Engineer: The target is a response regulatory domain-containing protein from Marinovum: MKDSVEPSGLAHQDAAPVILVLERDPLIAEDIIGSLGAVCDCRVVHASQLEEFLAKLVEEAHVLAAFLEMRLSKVVESGLDQTLAQKGAGIVLTVGEDDQKQAQEKGWGMLVRPFSDQMIGEALRSVVRPEAGQVSIP

The starting binder is a nanobody, numbered sequentially along its chain: DVQLVESGGGVVQPGGSLRLSCVASGYTSGFFGMGWYRQAPGKEREKVAHIILKIFPFYADSAKGRFTISRDESKNTVYLQMNSLRPEDTAAYYCRAVDASTAVSYWGQGTLVTVSS

Co-folded model of the target and the binder:
Amino acid sequence: MKDSVEPSGLAHQDAAPVILVLERDPLIAEDIIGSLGAVCDCRVVHASQLEEFLAKLVEEAHVLAAFLEMRLSKVVESGLDQTLAQKGAGIVLTVGEDDQKQAQEKGWGMLVRPFSDQMIGEALRSVVRPEAGQVSIP
Amino acid sequence: DVQLVESGGGVVQPGGSLRLSCVASGYTSGFFGMGWYRQAPGKEREKVAHIILKIFPFYADSAKGRFTISRDESKNTVYLQMNSLRPEDTAAYYCRAVDASTAVSYWGQGTLVTVSS
Repeated sequence: MKDSVEPSGLAHQDAAPVILVLERDPLIAEDIIGSLGAVCDCRVVHASQLEEFLAKLVEEAHVLAAFLEMRLSKVVESGLDQTLAQKGAGIVLTVGEDDQKQAQEKGWGMLVRPFSDQMIGEALRSVVRPEAGQVSIP
Repeated sequence: DVQLVESGGGVVQPGGSLRLSCVASGYTSGFFGMGWYRQAPGKEREKVAHIILKIFPFYADSAKGRFTISRDESKNTVYLQMNSLRPEDTAAYYCRAVDASTAVSYWGQGTLVTVSS
């Protein structure tokens, strides 16, 4: 018997864009989530562990951006970048400062601690696609 | 139609090994993840191991250190190598695959593993 999850299929014009956050440290996660709330009217979906993050990712049809505590080489090796691109998501890395040039060449953002609201807003704006521009970013 | 076909089950003595295979066919969009669940008589079905995307394996505590999951993307096949088997591992083992586009889960019909003296 085939298990079926009935996706709504209905596009809600009022639905906030989704931002995914993979971050192990709860204090850092709180800072990222708080800063995103200050700069974007978005639904933030956070996971502290990779398995949980991946389970939440597959359930989202469209993602505005993903903030990843993951090295660039692991993102590419796993194919996570391709999965996120298929969902419309921009990518911001929060670790691997040495990868900054490679990330920039791929059109990805990079955040170096300590993060500010301005830095997070700039990173989000740097990776948001034009078709997702319905979200007001101050 | 998506079909998952398990093989490799059987009867083995404690401490023995088995390798389960699950071959997927009939899909068009690829799988986000594939893995194994098991159900012993009188118990609920439980996760054993799954592999998500190309390289991320995850294991239940009962499987860590004894079982290894791997995936051959070219053959749409997932394997579970089970070593150091115990009587508590006796169960029907089911392959699960999650569609990358719809998040719908597909299940195989199961393969029996019996660990007994």

How does it sit?

Analyst: All structures and binding outcomes here are computed, not measured. The nanobody lies against a largely helical surface. In CDR2, Ile52, Phe56 and Phe58 gather around target Leu54, Leu53 meets target Leu80, and Lys54 and Ile55 lie along target Ser78. CDR1's Phe32 and CDR3's Ala103 reach target Val58. Target Glu51 forms a salt bridge with framework Lys47 and a hydrogen bond with CDR2's His50.

Engineer: Suppose someone swapped in I52F+S101R. Would that be an upgrade for binding?

Analyst: Yes, a predicted upgrade, and it becomes the incumbent. Phe52 keeps isoleucine's contact with target Leu54, perhaps covering it more fully. CDR3 position 101 has no lasting contact before or after. Neither mutation can take sole credit.

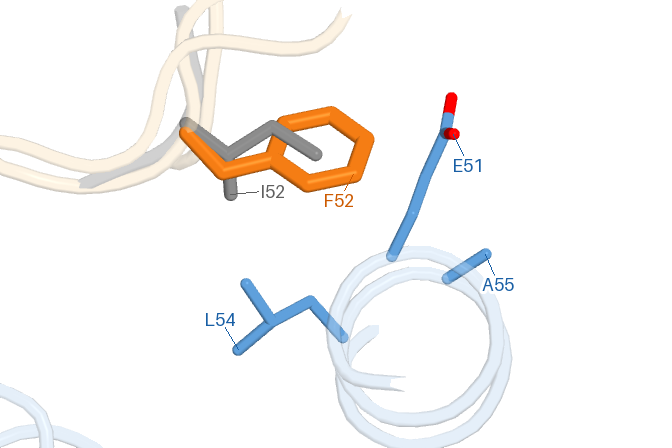
I52F near target Glu51, Leu54 and Ala55, with the old side chain gray, the new one orange and target residues blue. Throughout, dashed lines are the polar contacts of just the one model drawn; a bond that most other predictions lack is treated as absent in the text.

Engineer: Does F52Y+F56L sacrifice binding strength?

Analyst: Yes, predicted strength is sacrificed, so the incumbent stays. Tyr52 adds target Glu51, but Leu56 loses target Leu54 and Met70, keeping Leu50 and Ser78. Neighbouring CDR2 contacts also shift. Leucine may underfill the ring's space, though tyrosine could share the blame.

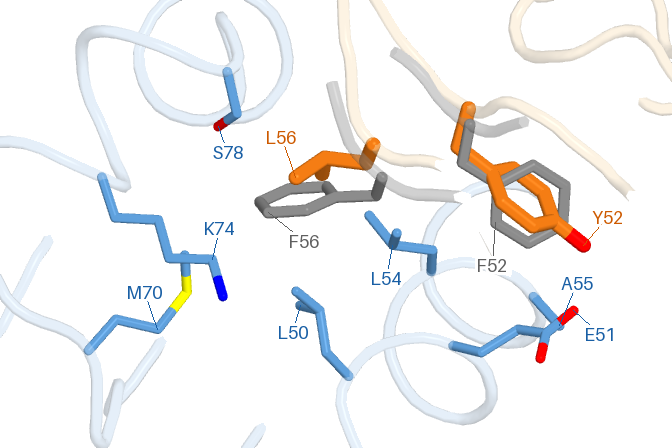
F52Y+F56L among target Leu50, Glu51, Leu54, Met70 and Ser78.

Engineer: Predict the outcome of F52V+F56V on complex formation.

Analyst: It is predicted to be strongly disfavoured, with no reliable placement of the binder. Both phenylalanines contact target Leu54, and two short valines probably leave that hydrophobic patch poorly covered.

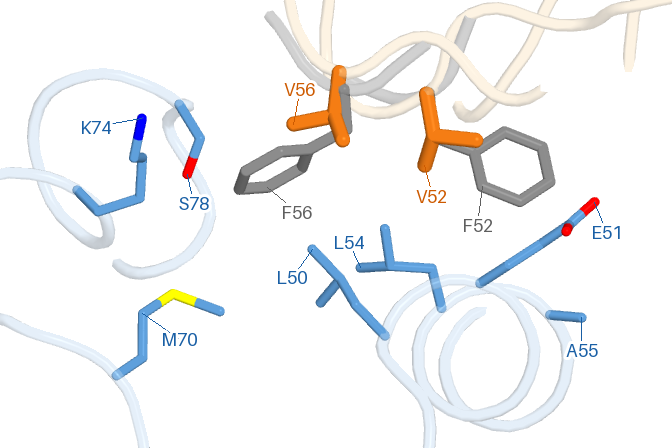
F52V+F56V laid onto the earlier design's pose, near target Leu50, Leu54 and Met70.

Engineer: Were the binder to carry F31L, how would it fare against the incumbent?

Analyst: Likely on par, so the mutation is not kept. Neither side chain at this CDR1 position holds a steady contact, which may explain the indifference.

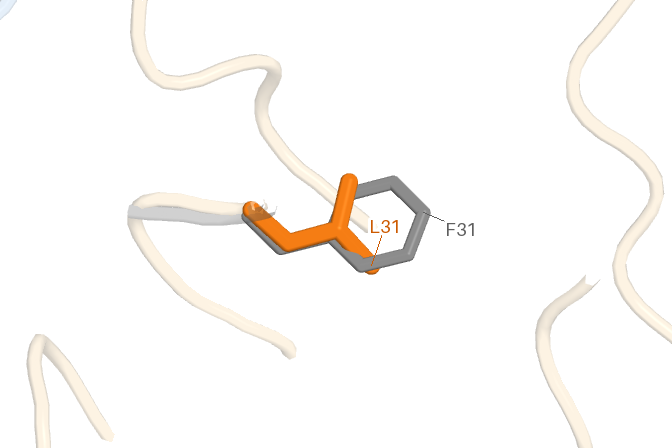
F31L, with no target residue close enough to draw.

Engineer: Does P57A help or hurt?

Analyst: It helps in the prediction and joins the incumbent. Neither residue engages the target, so contacts don't explain the gain. Removing proline's backbone constraint might let the flanking Phe56 and Phe58 settle better.

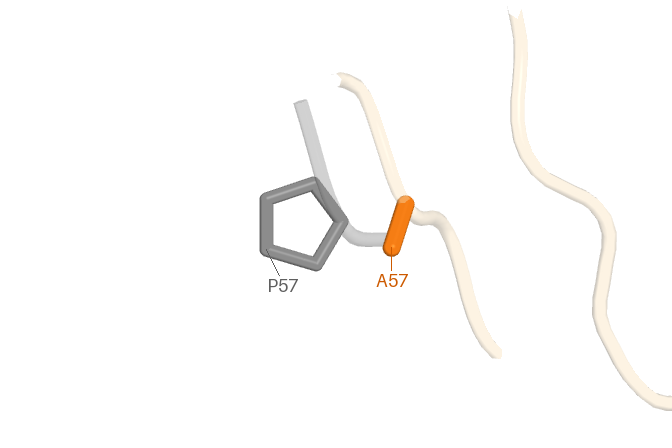
P57A, with no target residue within drawing range.

Engineer: Would the F56E+S105W variant bind better or worse than the incumbent?

Analyst: Far worse, by prediction, and its pose is uncertain. Phe56 normally touches target Leu50, Leu54, Met70, Lys74 and Ser78, a largely nonpolar site where burying a carboxylate is probably costly. CDR3's Ser105 only grazes target Asp3, and tryptophan's effect there cannot be separated.

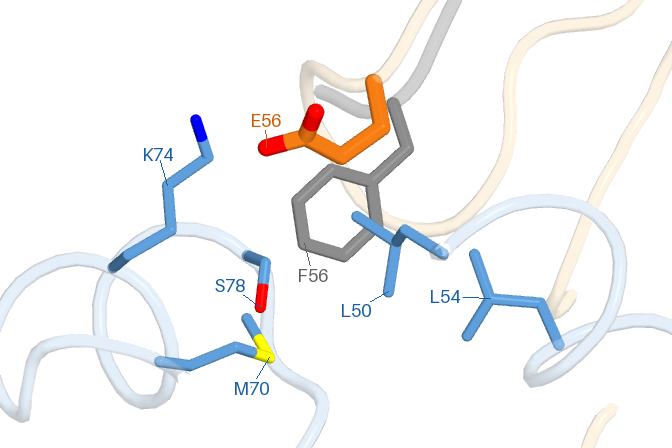
F56E among target Leu50, Leu54, Met70, Lys74 and Ser78.

Engineer: Would swapping in F58H be an upgrade?

Analyst: No, a large predicted downgrade, leaving no dependable pose. Phe58 rests against target Leu50, Glu51 and Leu54. Histidine is also aromatic, but smaller and more polar, so this lone mutation suggests the site needs a hydrophobic ring.

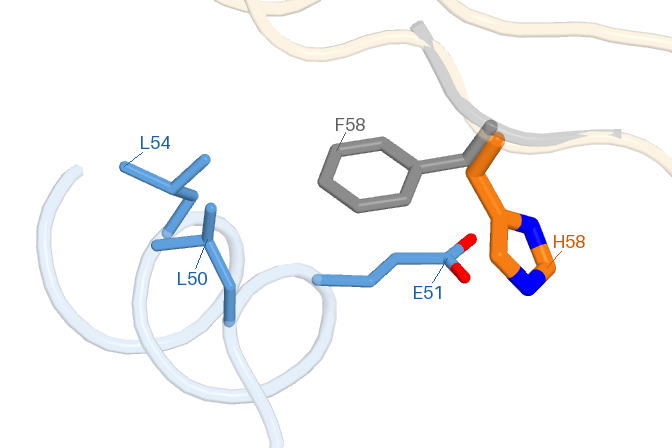
F58H laid onto the earlier design's pose, beside target Leu50, Glu51 and Leu54.

Engineer: Does F32Y+L53F cost binding strength?

Analyst: Yes, predicted strength falls sharply, and the binder cannot be placed with confidence. In the incumbent, Phe32 nestles against target Leu54, Leu57, Val58 and Thr83, while Leu53 meets target Leu80. An added hydroxyl, a bulkier ring or both may disturb that fit.

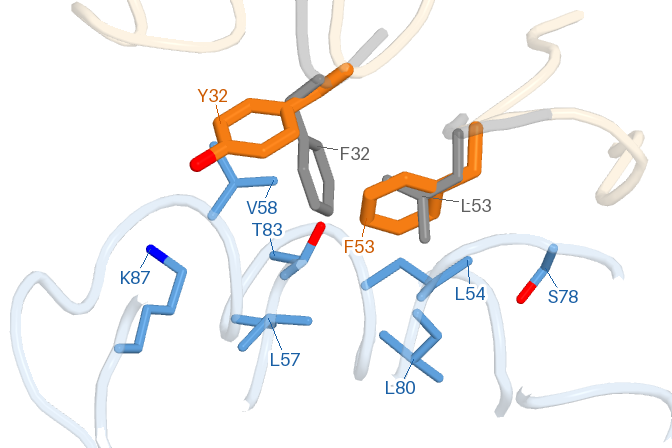
F32Y+L53F near target Leu54, Leu57, Val58, Leu80 and Thr83.

Engineer: What does H50K+L53S do to complex formation?

Analyst: It is predicted to be heavily disfavoured, with no convincing arrangement. Lysine could in principle pair with target Glu51, but may not reproduce His50's hydrogen-bond geometry. Serine also removes the hydrophobic side chain facing target Leu80. Either could be responsible.

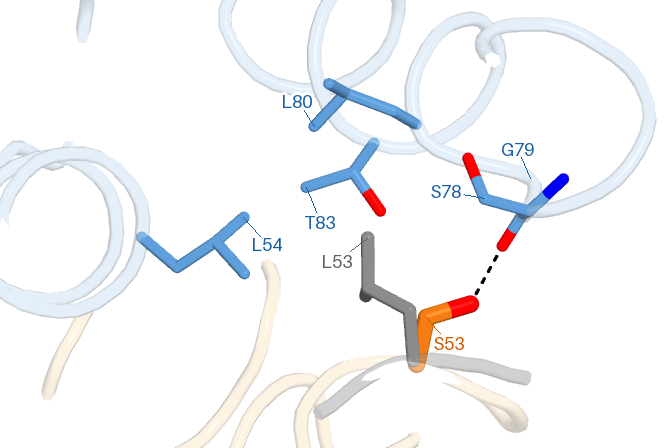
L53S near target Leu54, Leu80 and Thr83.

Engineer: How would a binder carrying G30S+G33D fare?

Analyst: Likely better than the incumbent, which it replaces. Neither CDR1 position makes steady contact before or after. Elsewhere, Phe52 gains target Ala55, while Lys54 loses its backbone hydrogen bond to target Ser78. Replacing flexible glycines might steady the loop around Phe32, but the contacts don't settle the cause.

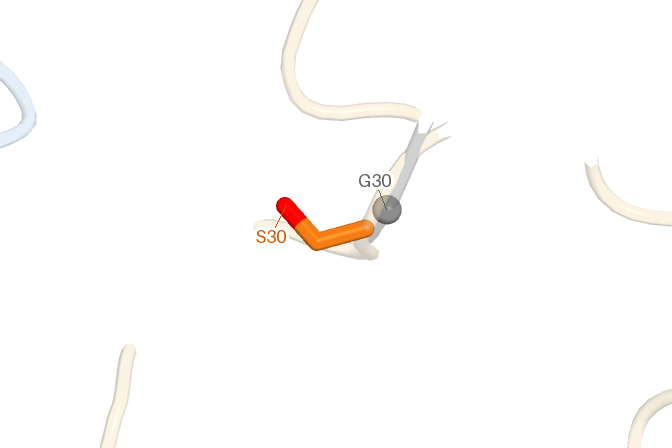
G30S, with no target residue near enough to show.

Engineer: Does L53Y+A103I help or hurt?

Analyst: It hurts badly in the prediction. Tyr53 keeps target Leu80 and adds Leu54 and Thr83, while Ile103 retains target Val58. But Phe32 loses target Leu54, Leu57 and Thr83. The added bulk plausibly displaces Phe32, so new contacts come at a neighbour's expense.

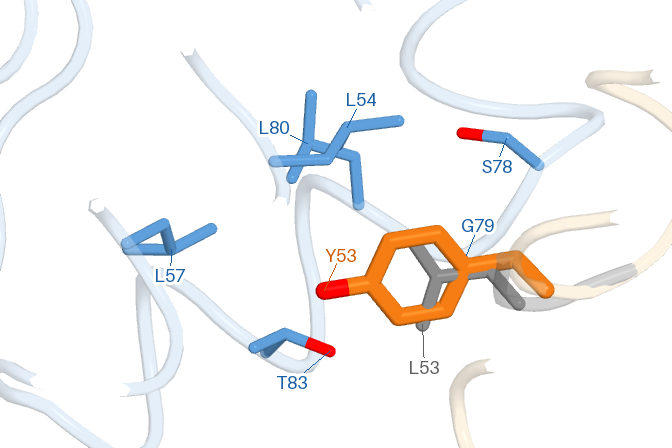
L53Y among target Leu54, Leu57, Leu80 and Thr83.

Engineer: Would L53S+A100E bind better or worse?

Analyst: Much worse, the prediction says, with no trustworthy pose. Serine again removes leucine's hydrophobic contact with target Leu80. CDR3's Ala100 only brushes target Val58 and Lys87, and any attraction between glutamate and that lysine seems insufficient to compensate.

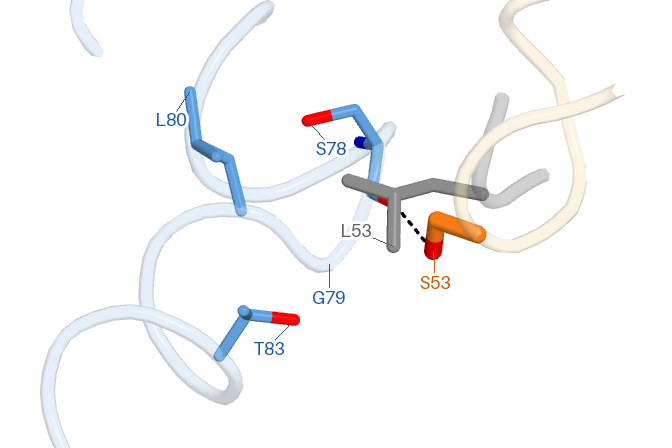
L53S beside target Ser78, Gly79, Leu80 and Thr83.

Engineer: Suppose F32V+F56M goes in. Is that an upgrade?

Analyst: No, a steep predicted downgrade, with the binder's position unresolved. Both replacements are hydrophobic, but valine is short and methionine flexible. They probably cannot match the broad rings on either side of target Leu54, though their separate effects are unknown.

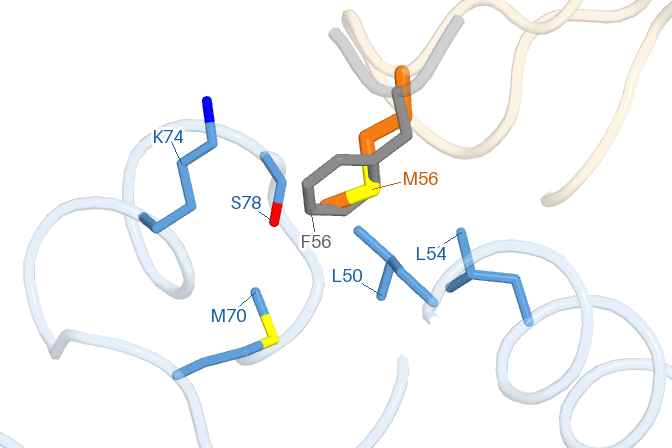
F56M near target Leu50, Leu54, Met70, Lys74 and Ser78.

Engineer: Does D99W sacrifice binding strength?

Analyst: Yes, a great deal of predicted strength. At this CDR3 position, both aspartate and tryptophan only skim target Val58, so contacts don't explain the loss. Aspartate may support the loop's shape.

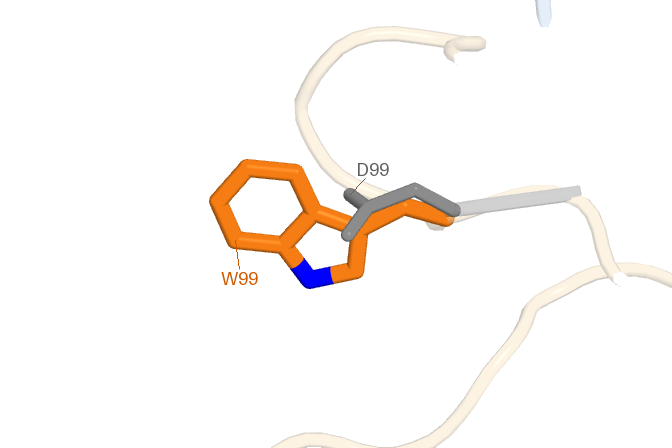
D99W, with no target residue close enough to appear.

Engineer: How does L53M affect complex formation?

Analyst: It is predicted to be strongly disfavoured. Met53 still reaches target Leu80, yet Lys54 loses target Ser78 and Phe56 loses target Met70. With serine, phenylalanine and tyrosine also appearing only in poorer variants, leucine's branched shape seems to help seat CDR2.

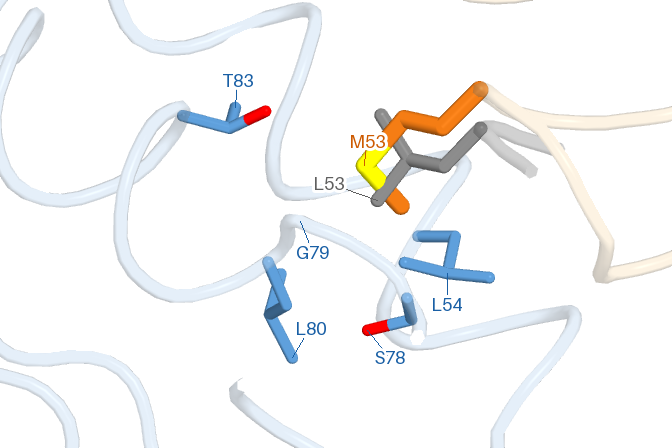
L53M near target Leu54, Ser78, Leu80 and Thr83.

Engineer: Were the binder to carry F52R+I55K, how would it fare?

Analyst: Likely far worse, with no credible docking. Phe52 covers target Leu54 and Ala55, and Ile55 leans against target Glu77 and Ser78. Despite the nearby glutamates, positive charges apparently cannot replace that nonpolar packing.

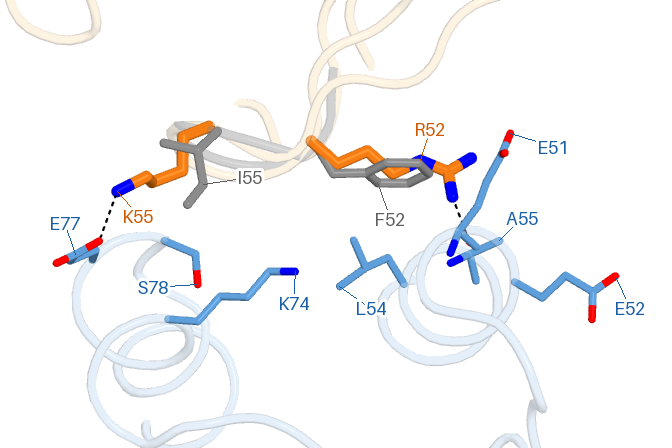
F52R+I55K near target Glu51, Leu54, Ala55, Glu77 and Ser78.

Engineer: Which design comes out best overall?

Analyst: The one carrying G30S+G33D+I52F+P57A+S101R. It is predicted to bind far better than the start, with a confidently modelled interface: DVQLVESGGGVVQPGGSLRLSCVASGYTSSFFDMGWYRQAPGKEREKVAHIFLKIFAFYADSAKGRFTISRDESKNTVYLQMNSLRPEDTAAYYCRAVDARTAVSYWGQGTLVTVSS

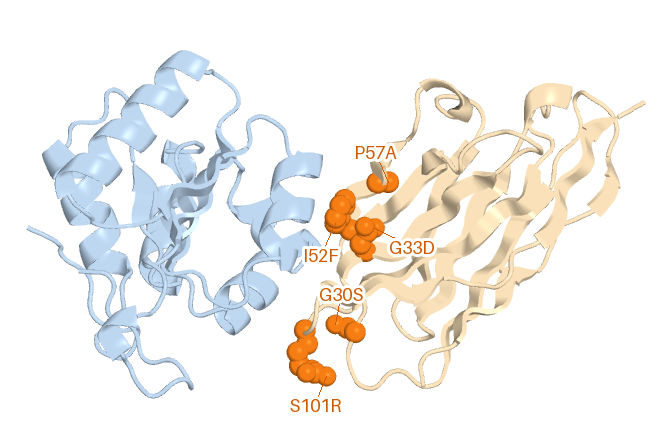
The whole final complex, with the target pale blue, the binder pale orange and side chains differing from the start as orange spheres.

Engineer: What does this target want from a binder?

Analyst: The predictions favour phenylalanines at binder positions 32, 52, 56 and 58, surrounding target Leu54 and extending to Leu50, Ala55, Leu57, Val58 and Met70. They favour leucine at 53 against target Leu80. The best design also keeps Ile55 by target Glu77 and Ser78, Ala103 by target Val58, and Lys47 and His50 paired with target Glu51. The evidence is cleanest for Leu53 and Phe58, each changed alone.

Away from direct contact, they favour alanine over proline at 57, and Ser30 with Asp33 as a pair. Arg101 is retained, but its own contribution is unknown.

They argue against shrinking the phenylalanines, putting polar or charged groups on the hydrophobic patch, crowding Phe32, or replacing Asp99 with tryptophan. Even a conservative hydrophobic swap can disturb the modelled fit.